Tuning a nanobody against RimM

The target is the ribosome maturation factor RimM from Actinomycetes, possibly just one domain of it: MFIVDTADLPTIDDPDEFYDHELEGMRVITVDGTAVGVVREVLHTAAGELLSVKADPDGREVLVPFVSAIVTSVSRETSTVCIDPPDGLLNLDQV

The starting binder is a nanobody of 113 residues: EVQLVESGGGVVQPGGSLRLSCVASRIFDKDNYMAWYRQTPGNQRDWLATIFYGGLTMYADSVKGRFTVSRDNAKNTVYLQMNSLRPEDTALYYCRDKYSDYWGQGTLVTVSS

A model of the two together, with the target as the first chain:
């Protein structure tokens, strides 16, 4: 038996908390408010779940690990996933 | 304050292999990750690879298939296994975690015949 503390809101360390269809279509933003794109699908791998994000503005695919080290919040109310991306995740400025 | 110590660099011929180590004083938890970088003179540090608590990894295209990052939780150590080394891999190599505030001294890798 376990007791759930309501002060501890759900975290991202349980990816089974969200169905794929709940995540599909959510907007992805960074912690500083920068728009990244929209979740197109959830990929299930041996190493865990990845969000396939169609990035603004070029529509390229960005794979976001659905882990608490990167995903800081998920809001069903605003249909928004907030991320704190490590270097290399967004492939920023490969020019 | 976390201290991350890189080691294992050296001189190796093209096509050779090296394994770098990164020893951390901070315990790796679910909210952390560890990443490898390298720097050549006159250039910014380049991200190479990241390993997350659960074992998920990411690699830069330039090293994918040749470099492998791994972790030994008992030793609080992360490794970078570097195979099929090329002269352009010559650089000073660094490790950082999510919470690092500064760069360490790094470990030098020289790929030369």
């Amino acid at each position: 038996m376990f007791i759930v503390d309501t002060a501890d809101l759900p975290t991202i360390d349980d990816p089974d908390e969200f169905y794929d269809h709940e995540l599909e279509g959510m907007r992805v933003i960074t912690v500083d408010g920068t728009a990244v794109g929209v979740v197109r699908e959830v990929l299930h791998t041996a190493a865990g779940e990845l969000l396939s994000v169609k990035a603004d503005p070029d529509g390229r695919e960005v794979l976001v690990p659905f882990v608490s080290a990167i995903v800081t919040s998920v809001s069903r109310e605003t249909s928004t996933v907030c991320i704190d991306p490590p270097d290399g995740l967004l492939n920023l400025d490969q020019v | 304050e976390v201290q991350l110590v890189e080691s294992g660099g050296g001189v190796v011929q093209p096509g050779g292999s090296l394994r770098l180590s990164c020893v951390a004083s901070r315990i790796f938890d679910k909210d952390n990750y560890m990443a490898w970088y390298r720097q050549t003179p006159g250039n910014q540090r380049d991200w190479l690879a990241t390993i997350f608590y659960g074992g998920l990894t990411m690699y830069a295209d330039s090293v994918k298939g040749r470099f492998t990052v791994s972790r030994d939780n008992a030793k609080n150590t992360v490794y970078l296994q570097m195979n099929s080394l090329r002269p352009e891999d010559t650089a000073l190599y660094y490790c950082r975690d999510k919470y690092s505030d500064y760069w360490g001294q790094g470990t030098l890798v020289t790929v030369s015949s």

Numbering runs sequentially along each chain and follows no antibody scheme. The site on RimM combines strand residues (G48, E49, L50, L63, P65) with loop residues (A47, V67 to I70, P86 to L89). Much of it is nonpolar, with polar groups at E49, S68 and D87.

At the start, the binder's CDR1 reaches the target's S68 and P86, while CDR2 covers nonpolar residues from A47 to L89. The binder's framework residues Y37 and W47 meet the target's D87, and K98 in CDR3 hydrogen bonds to the backbone of the target's A69.

Every structure and binding outcome here comes from prediction, and none has been measured. Each candidate is made from the best design so far, the incumbent, and compared with it.

We begin with D31->M. The binder's D31, in CDR1, hydrogen bonds to the target's S68. With this edit, the binder likely ranks far below the incumbent. The prediction settles on no reliable arrangement of the complex, so there are no new contacts to inspect. Methionine is a poor partner for a serine hydroxyl, and losing that hydrogen bond is a plausible cause. D31 stays.

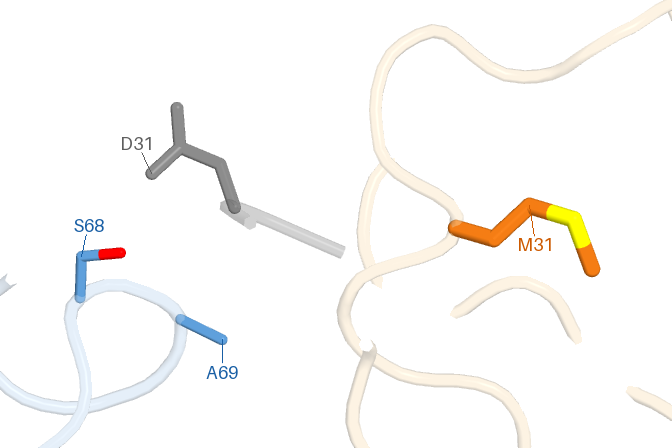
D31->M laid onto the incumbent's pose near S68 and A69, with the old side chain gray, the new one orange and target residues blue. Here and below, any dashes link polar atoms that lie close in one sampled model; some don't hold up in repeat predictions, and the text doesn't count them.

The next candidate is D31->N + F52->Y. Besides D31 and its bond to S68, this involves F52 in CDR2, whose ring rests against the target's V67, A69 and I70. Predicted binding by this variant trails the incumbent's by a wide margin, and its placement is uncertain. Both edits look mild, but asparagine removes a charge and tyrosine brings a hydroxyl to a greasy patch. Either could be responsible, and neither is kept.

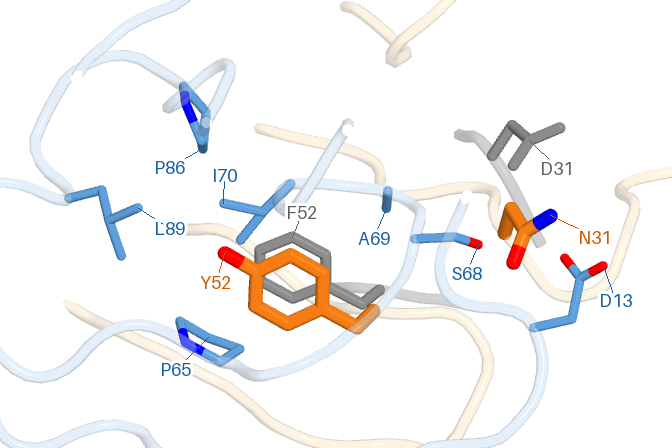
D31->N + F52->Y, with target residues including P65, S68, A69 and I70.

Y33->R changes a CDR1 tyrosine that lies against the target's P86. With this edit, the modelled complex seems much more loosely bound, and no dependable pose emerges. Aromatic faces pair well with proline rings, and a flexible, charged arginine probably makes a poor substitute. The starting design remains the incumbent.

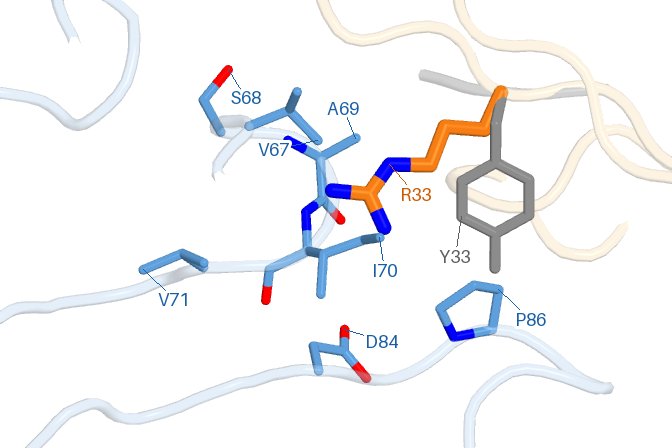
Y33->R superimposed on the incumbent's pose, near the target's A69, I70, D84 and P86.

Y33->F + L56->G pairs the tyrosine on P86 with a CDR2 leucine that touches the target's A47 and P65. What these edits produce is far weaker predicted binding, with no trustworthy model of the interface. Phenylalanine keeps the ring, whereas glycine removes a whole nonpolar side chain and makes the loop more flexible. That makes L56->G the more natural suspect, though this candidate cannot separate the two. Both are dropped.

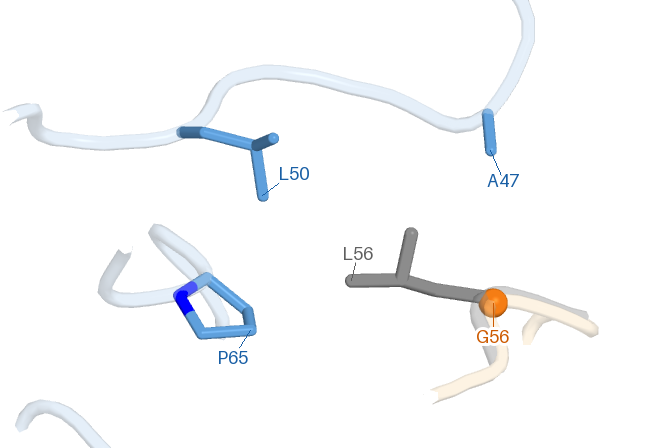
L56->G laid onto the incumbent's pose, beside the target's A47, L50 and P65.

D101->S alters a CDR3 aspartate that has no steady contact with RimM. For this variant, the predicted strength of binding grows, and it becomes the incumbent. S101 makes no lasting contact either, but the binder shifts on the target. Its Y33 now reaches I70, its Y37 moves its hydrogen bond to the backbone of D87, and its W47 trades D87 for L89. Removing a negative charge may help against an acidic target, or CDR3 may sit differently. Either way, the effect appears indirect.

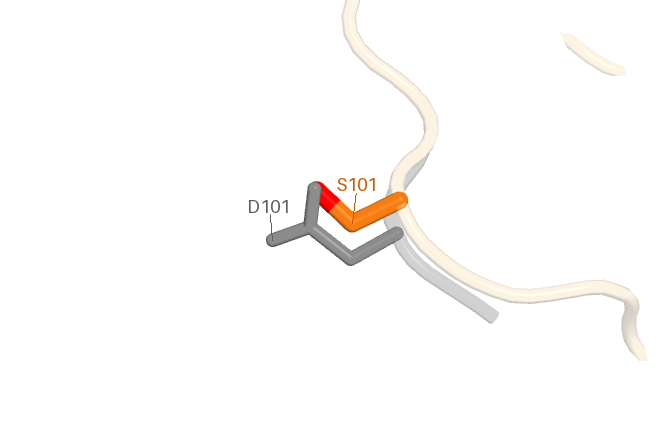
D101->S, with no target residue close enough to be drawn.

K30->A shortens a CDR1 lysine whose backbone hydrogen bonds to the target's S68. Predicted affinity for this variant goes down. A30 only grazes S68 and A69, and the pose moves again. The binder's Y33 loses I70, Y37 returns to its earlier bond with D87, and W47 gives up L89 for D87 and L92. Alanine has the same backbone groups as lysine, so the longer side chain may help position the loop that makes the bond. K30 is retained.

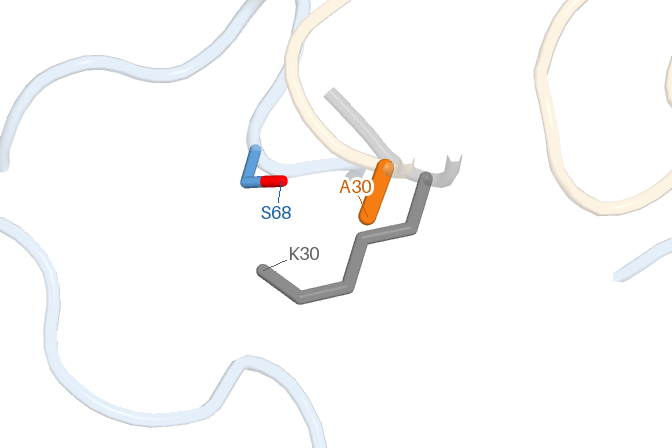
K30->A beside the target's S68.

In Y33->R + M58->I, the tyrosine being replaced touches the target's I70 and P86, and the CDR2 methionine touches L63, P65 and L89. With this pair, the binder likely ranks far beneath the incumbent, and the prediction cannot place it with confidence. Arginine at 33 was already costly in the starting design and could account for this alone. We learn little about isoleucine at 58, and the pair is set aside.

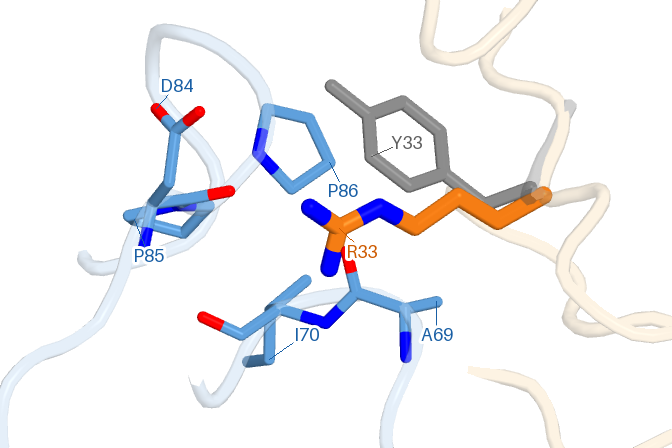
Y33->R on the incumbent's pose, with the target's A69, I70, D84, P85 and P86.

K30->V + A35->F changes the lysine whose backbone bonds to S68, along with a CDR1 alanine that just brushes the target's P86. Modelled binding by this variant falls far short of the incumbent's, and the pose is unresolved. Branched valine could distort the loop, or phenylalanine could crowd a space that suits alanine. The two effects cannot be told apart, and neither edit goes forward.

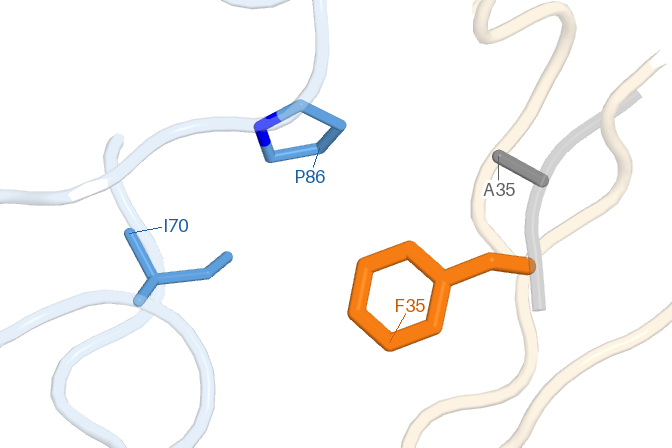
K30->V + A35->F, shown at position 35 with the target's I70 and P86.

Y33->F now comes on its own, removing only the hydroxyl from the ring that meets the target's I70 and P86. With this edit, the predicted complex seems more loosely bound. F33 touches the same residues and the tyrosine showed no hydrogen bond to RimM, so the contacts do not explain the loss. The drop is milder than with Y33->F + L56->G, which suggests that glycine added to that result, although the incumbent has since changed. Tyrosine stays.

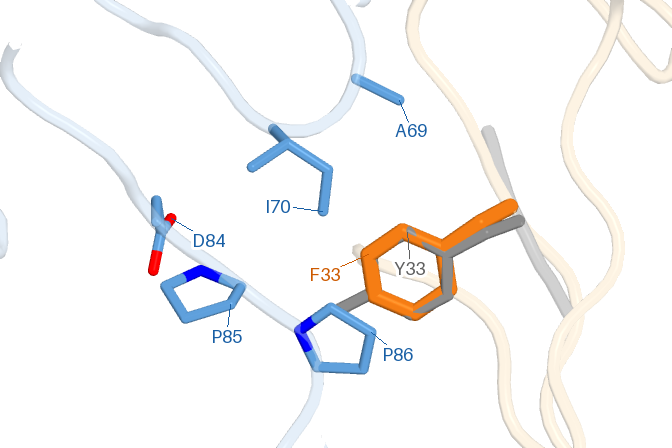
Y33->F near the target's A69, I70, P85 and P86.

G54->R puts a long, positive side chain on a CDR2 glycine that only skims the target's A47. What this edit produces is weaker predicted binding. R54 does form a salt bridge with the target's E49, but the binder's F52 loses its contact with L89. A salt bridge at the edge of a site often earns little because water competes for both charges, and replacing glycine may also strain the loop. The incumbent keeps G54.

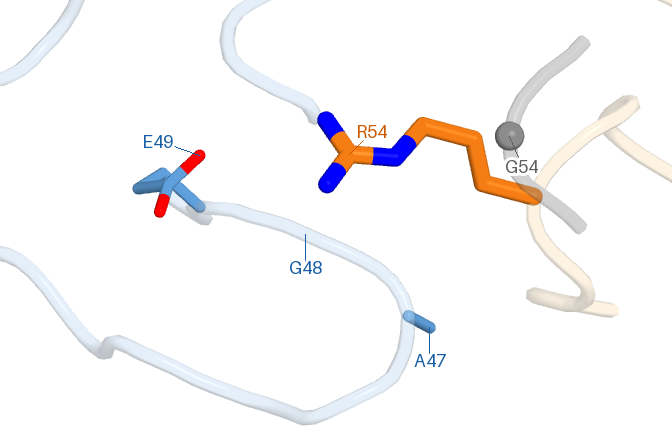
G54->R with the target's A47, G48 and E49.

Y33->R returns as a single edit, this time in the design carrying S101, where the tyrosine touches I70 and P86. For this variant, the computed strength of binding shrinks sharply, and no convincing pose remains. Arginine thus fares poorly both before and after the binder's shift, probably because its charge is ill suited to these nonpolar partners. It is discarded again.

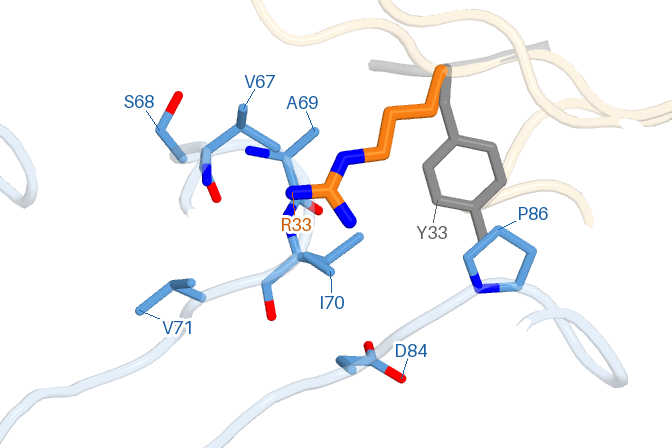
Y33->R overlaid on the incumbent's pose, among the target's V67, A69, I70, D84 and P86.

M34->V changes a CDR1 methionine that makes no consistent contact with the target. Predicted affinity for this variant goes up, and V34 joins S101 in the incumbent. The valine has no regular contact either, so the interface offers no direct explanation. This position usually points into a nanobody's core, where a compact, strand-favoring valine might steady the neighboring residue 33.

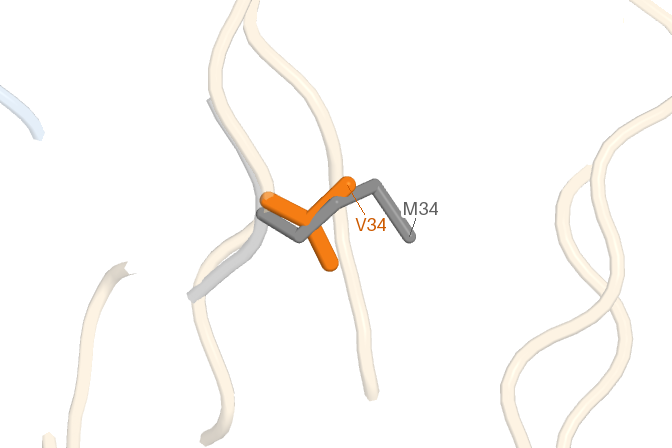
M34->V, with no target residue near enough to appear.

Y33->P swaps the aromatic ring on the target's I70 and P86 for a small ring tied into the backbone. With this edit, the binder likely ranks far lower than the incumbent, and its position on RimM is unclear. Proline is nonpolar, but it has little reach, lacks a backbone NH and restricts the chain's shape. Lost surface and a distorted CDR1 could both contribute. It is not adopted.

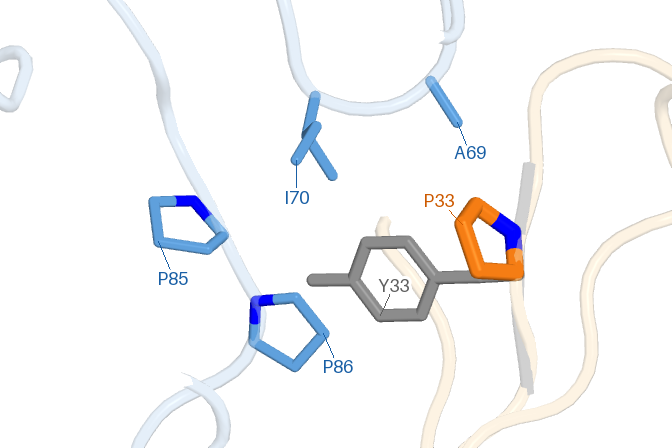
Y33->P placed on the incumbent's pose, by the target's A69, I70, P85 and P86.

Y33->N offers the same partners, I70 and P86, a short polar amide in place of tyrosine. Expected binding by this variant lags far behind the incumbent's, again without a credible pose. Asparagine is uncharged and leaves the backbone free, so the common problem with arginine, proline and asparagine is probably the missing aromatic face. The incumbent is unchanged.

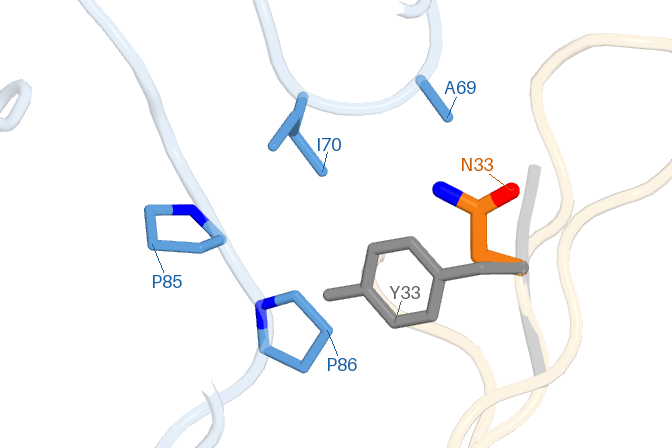
Y33->N superimposed on the incumbent's pose, with the target's A69, I70, P85 and P86.

Y33->W + L56->I replaces the tyrosine on I70 and P86 and the leucine that now touches the target's A47, L50 and P65. With these edits, the modelled complex seems more tightly bound, and both enter the incumbent. W33 lies against P86 but gives up I70, while I56 keeps the leucine's partners and adds G48. Tryptophan may give the proline a broader face, and isoleucine may fit the strand surface more closely. Neither is tested alone, so the credit belongs to the pair.

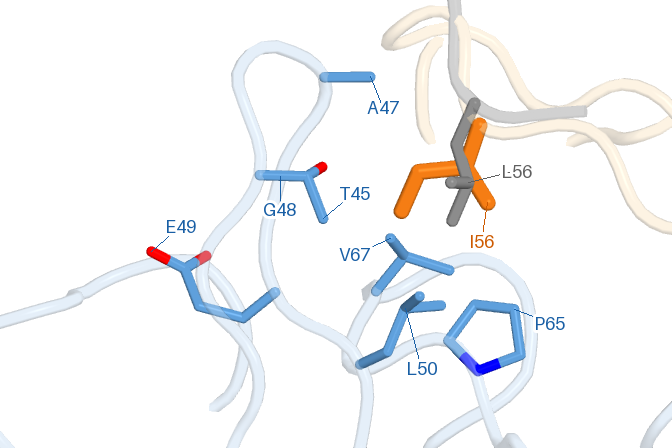
Y33->W + L56->I, shown at position 56 with target residues including A47, G48, L50 and P65.

W33->Q + G54->T changes the tryptophan on the target's P86 and the glycine at the fringe of A47. What this combination produces is much weaker predicted binding, with no well-defined pose. Glutamine removes the aromatic ring, and threonine may constrain the CDR2 loop. Earlier single edits make both positions suspects, so the loss cannot be assigned to one. W33 and G54 remain.

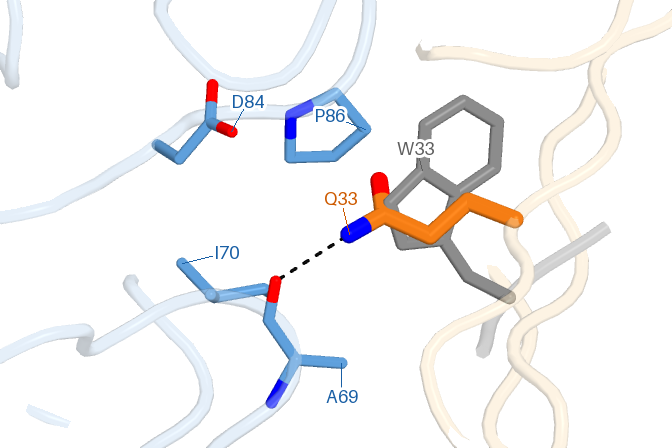
W33->Q + G54->T, shown at position 33 with the target's A69, I70, D84 and P86.

F28->L replaces a CDR1 phenylalanine with no stable contact to RimM. For this variant, the predicted strength of binding persists at about the same level. L28 also stays out of the interface, and one sizeable nonpolar residue apparently serves about as well as the other. With no clear gain, the incumbent keeps F28.

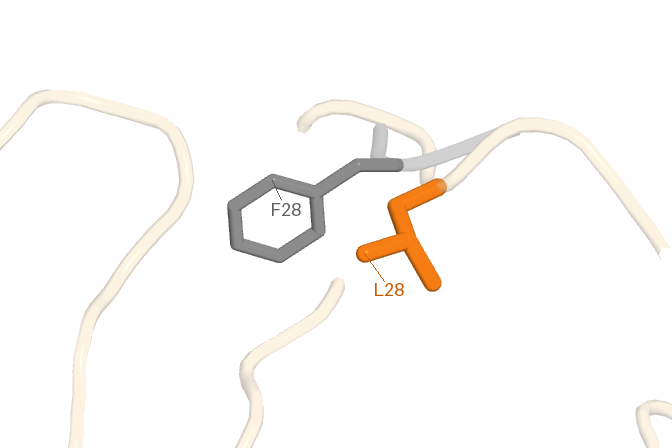
F28->L, with no target residue within drawing range.

The best design overall carries Y33->W + M34->V + L56->I + D101->S: EVQLVESGGGVVQPGGSLRLSCVASRIFDKDNWVAWYRQTPGNQRDWLATIFYGGITMYADSVKGRFTVSRDNAKNTVYLQMNSLRPEDTALYYCRDKYSSYWGQGTLVTVSS

It is predicted to bind far better than the starting design, although confidence in its modelled interface is only moderate.

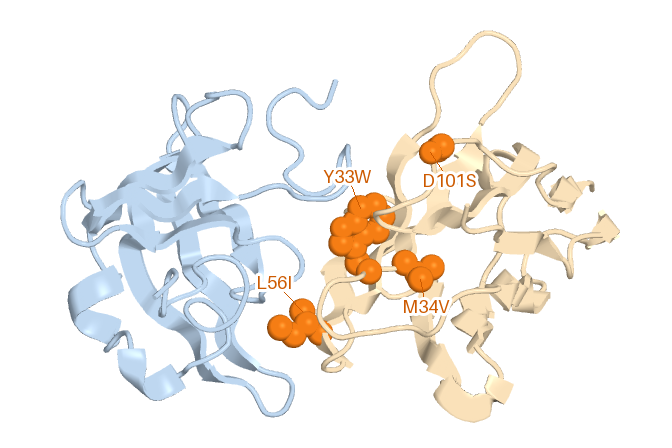
The whole final complex, with RimM pale blue, the binder pale orange and the side chains that differ from the start as orange spheres.

On this site, the predictions favor a broad nonpolar contact supported by hydrogen bonds. Binder position 33 wants a large aromatic against the target's P86, either tyrosine or, alongside I56, tryptophan. In CDR2, F52 covers the target's P65, V67, A69, I70 and L89, I56 covers A47, G48, L50 and P65, and M58 covers L63, P65 and L89. Bulky nonpolar side chains look appropriate at all three, though these positions were only edited in pairs.

For the polar contacts, the predictions favor keeping K30 and D31, which bond to the target's S68. The binder's Y37 and K98 bond to the backbone of D87 and A69 respectively, its W47 lies against G88 and L89, and its T50 also meets L89, but none of these four was varied. Away from the contact surface, valine is preferred to methionine at 34 and serine to aspartate at 101.

The predictions argue against nonaromatic residues at 33, with phenylalanine a milder step down, and against alanine at 30 or methionine at 31. They also favor leaving glycine at 54, where arginine reaches the target's E49 and still lowers the expected affinity.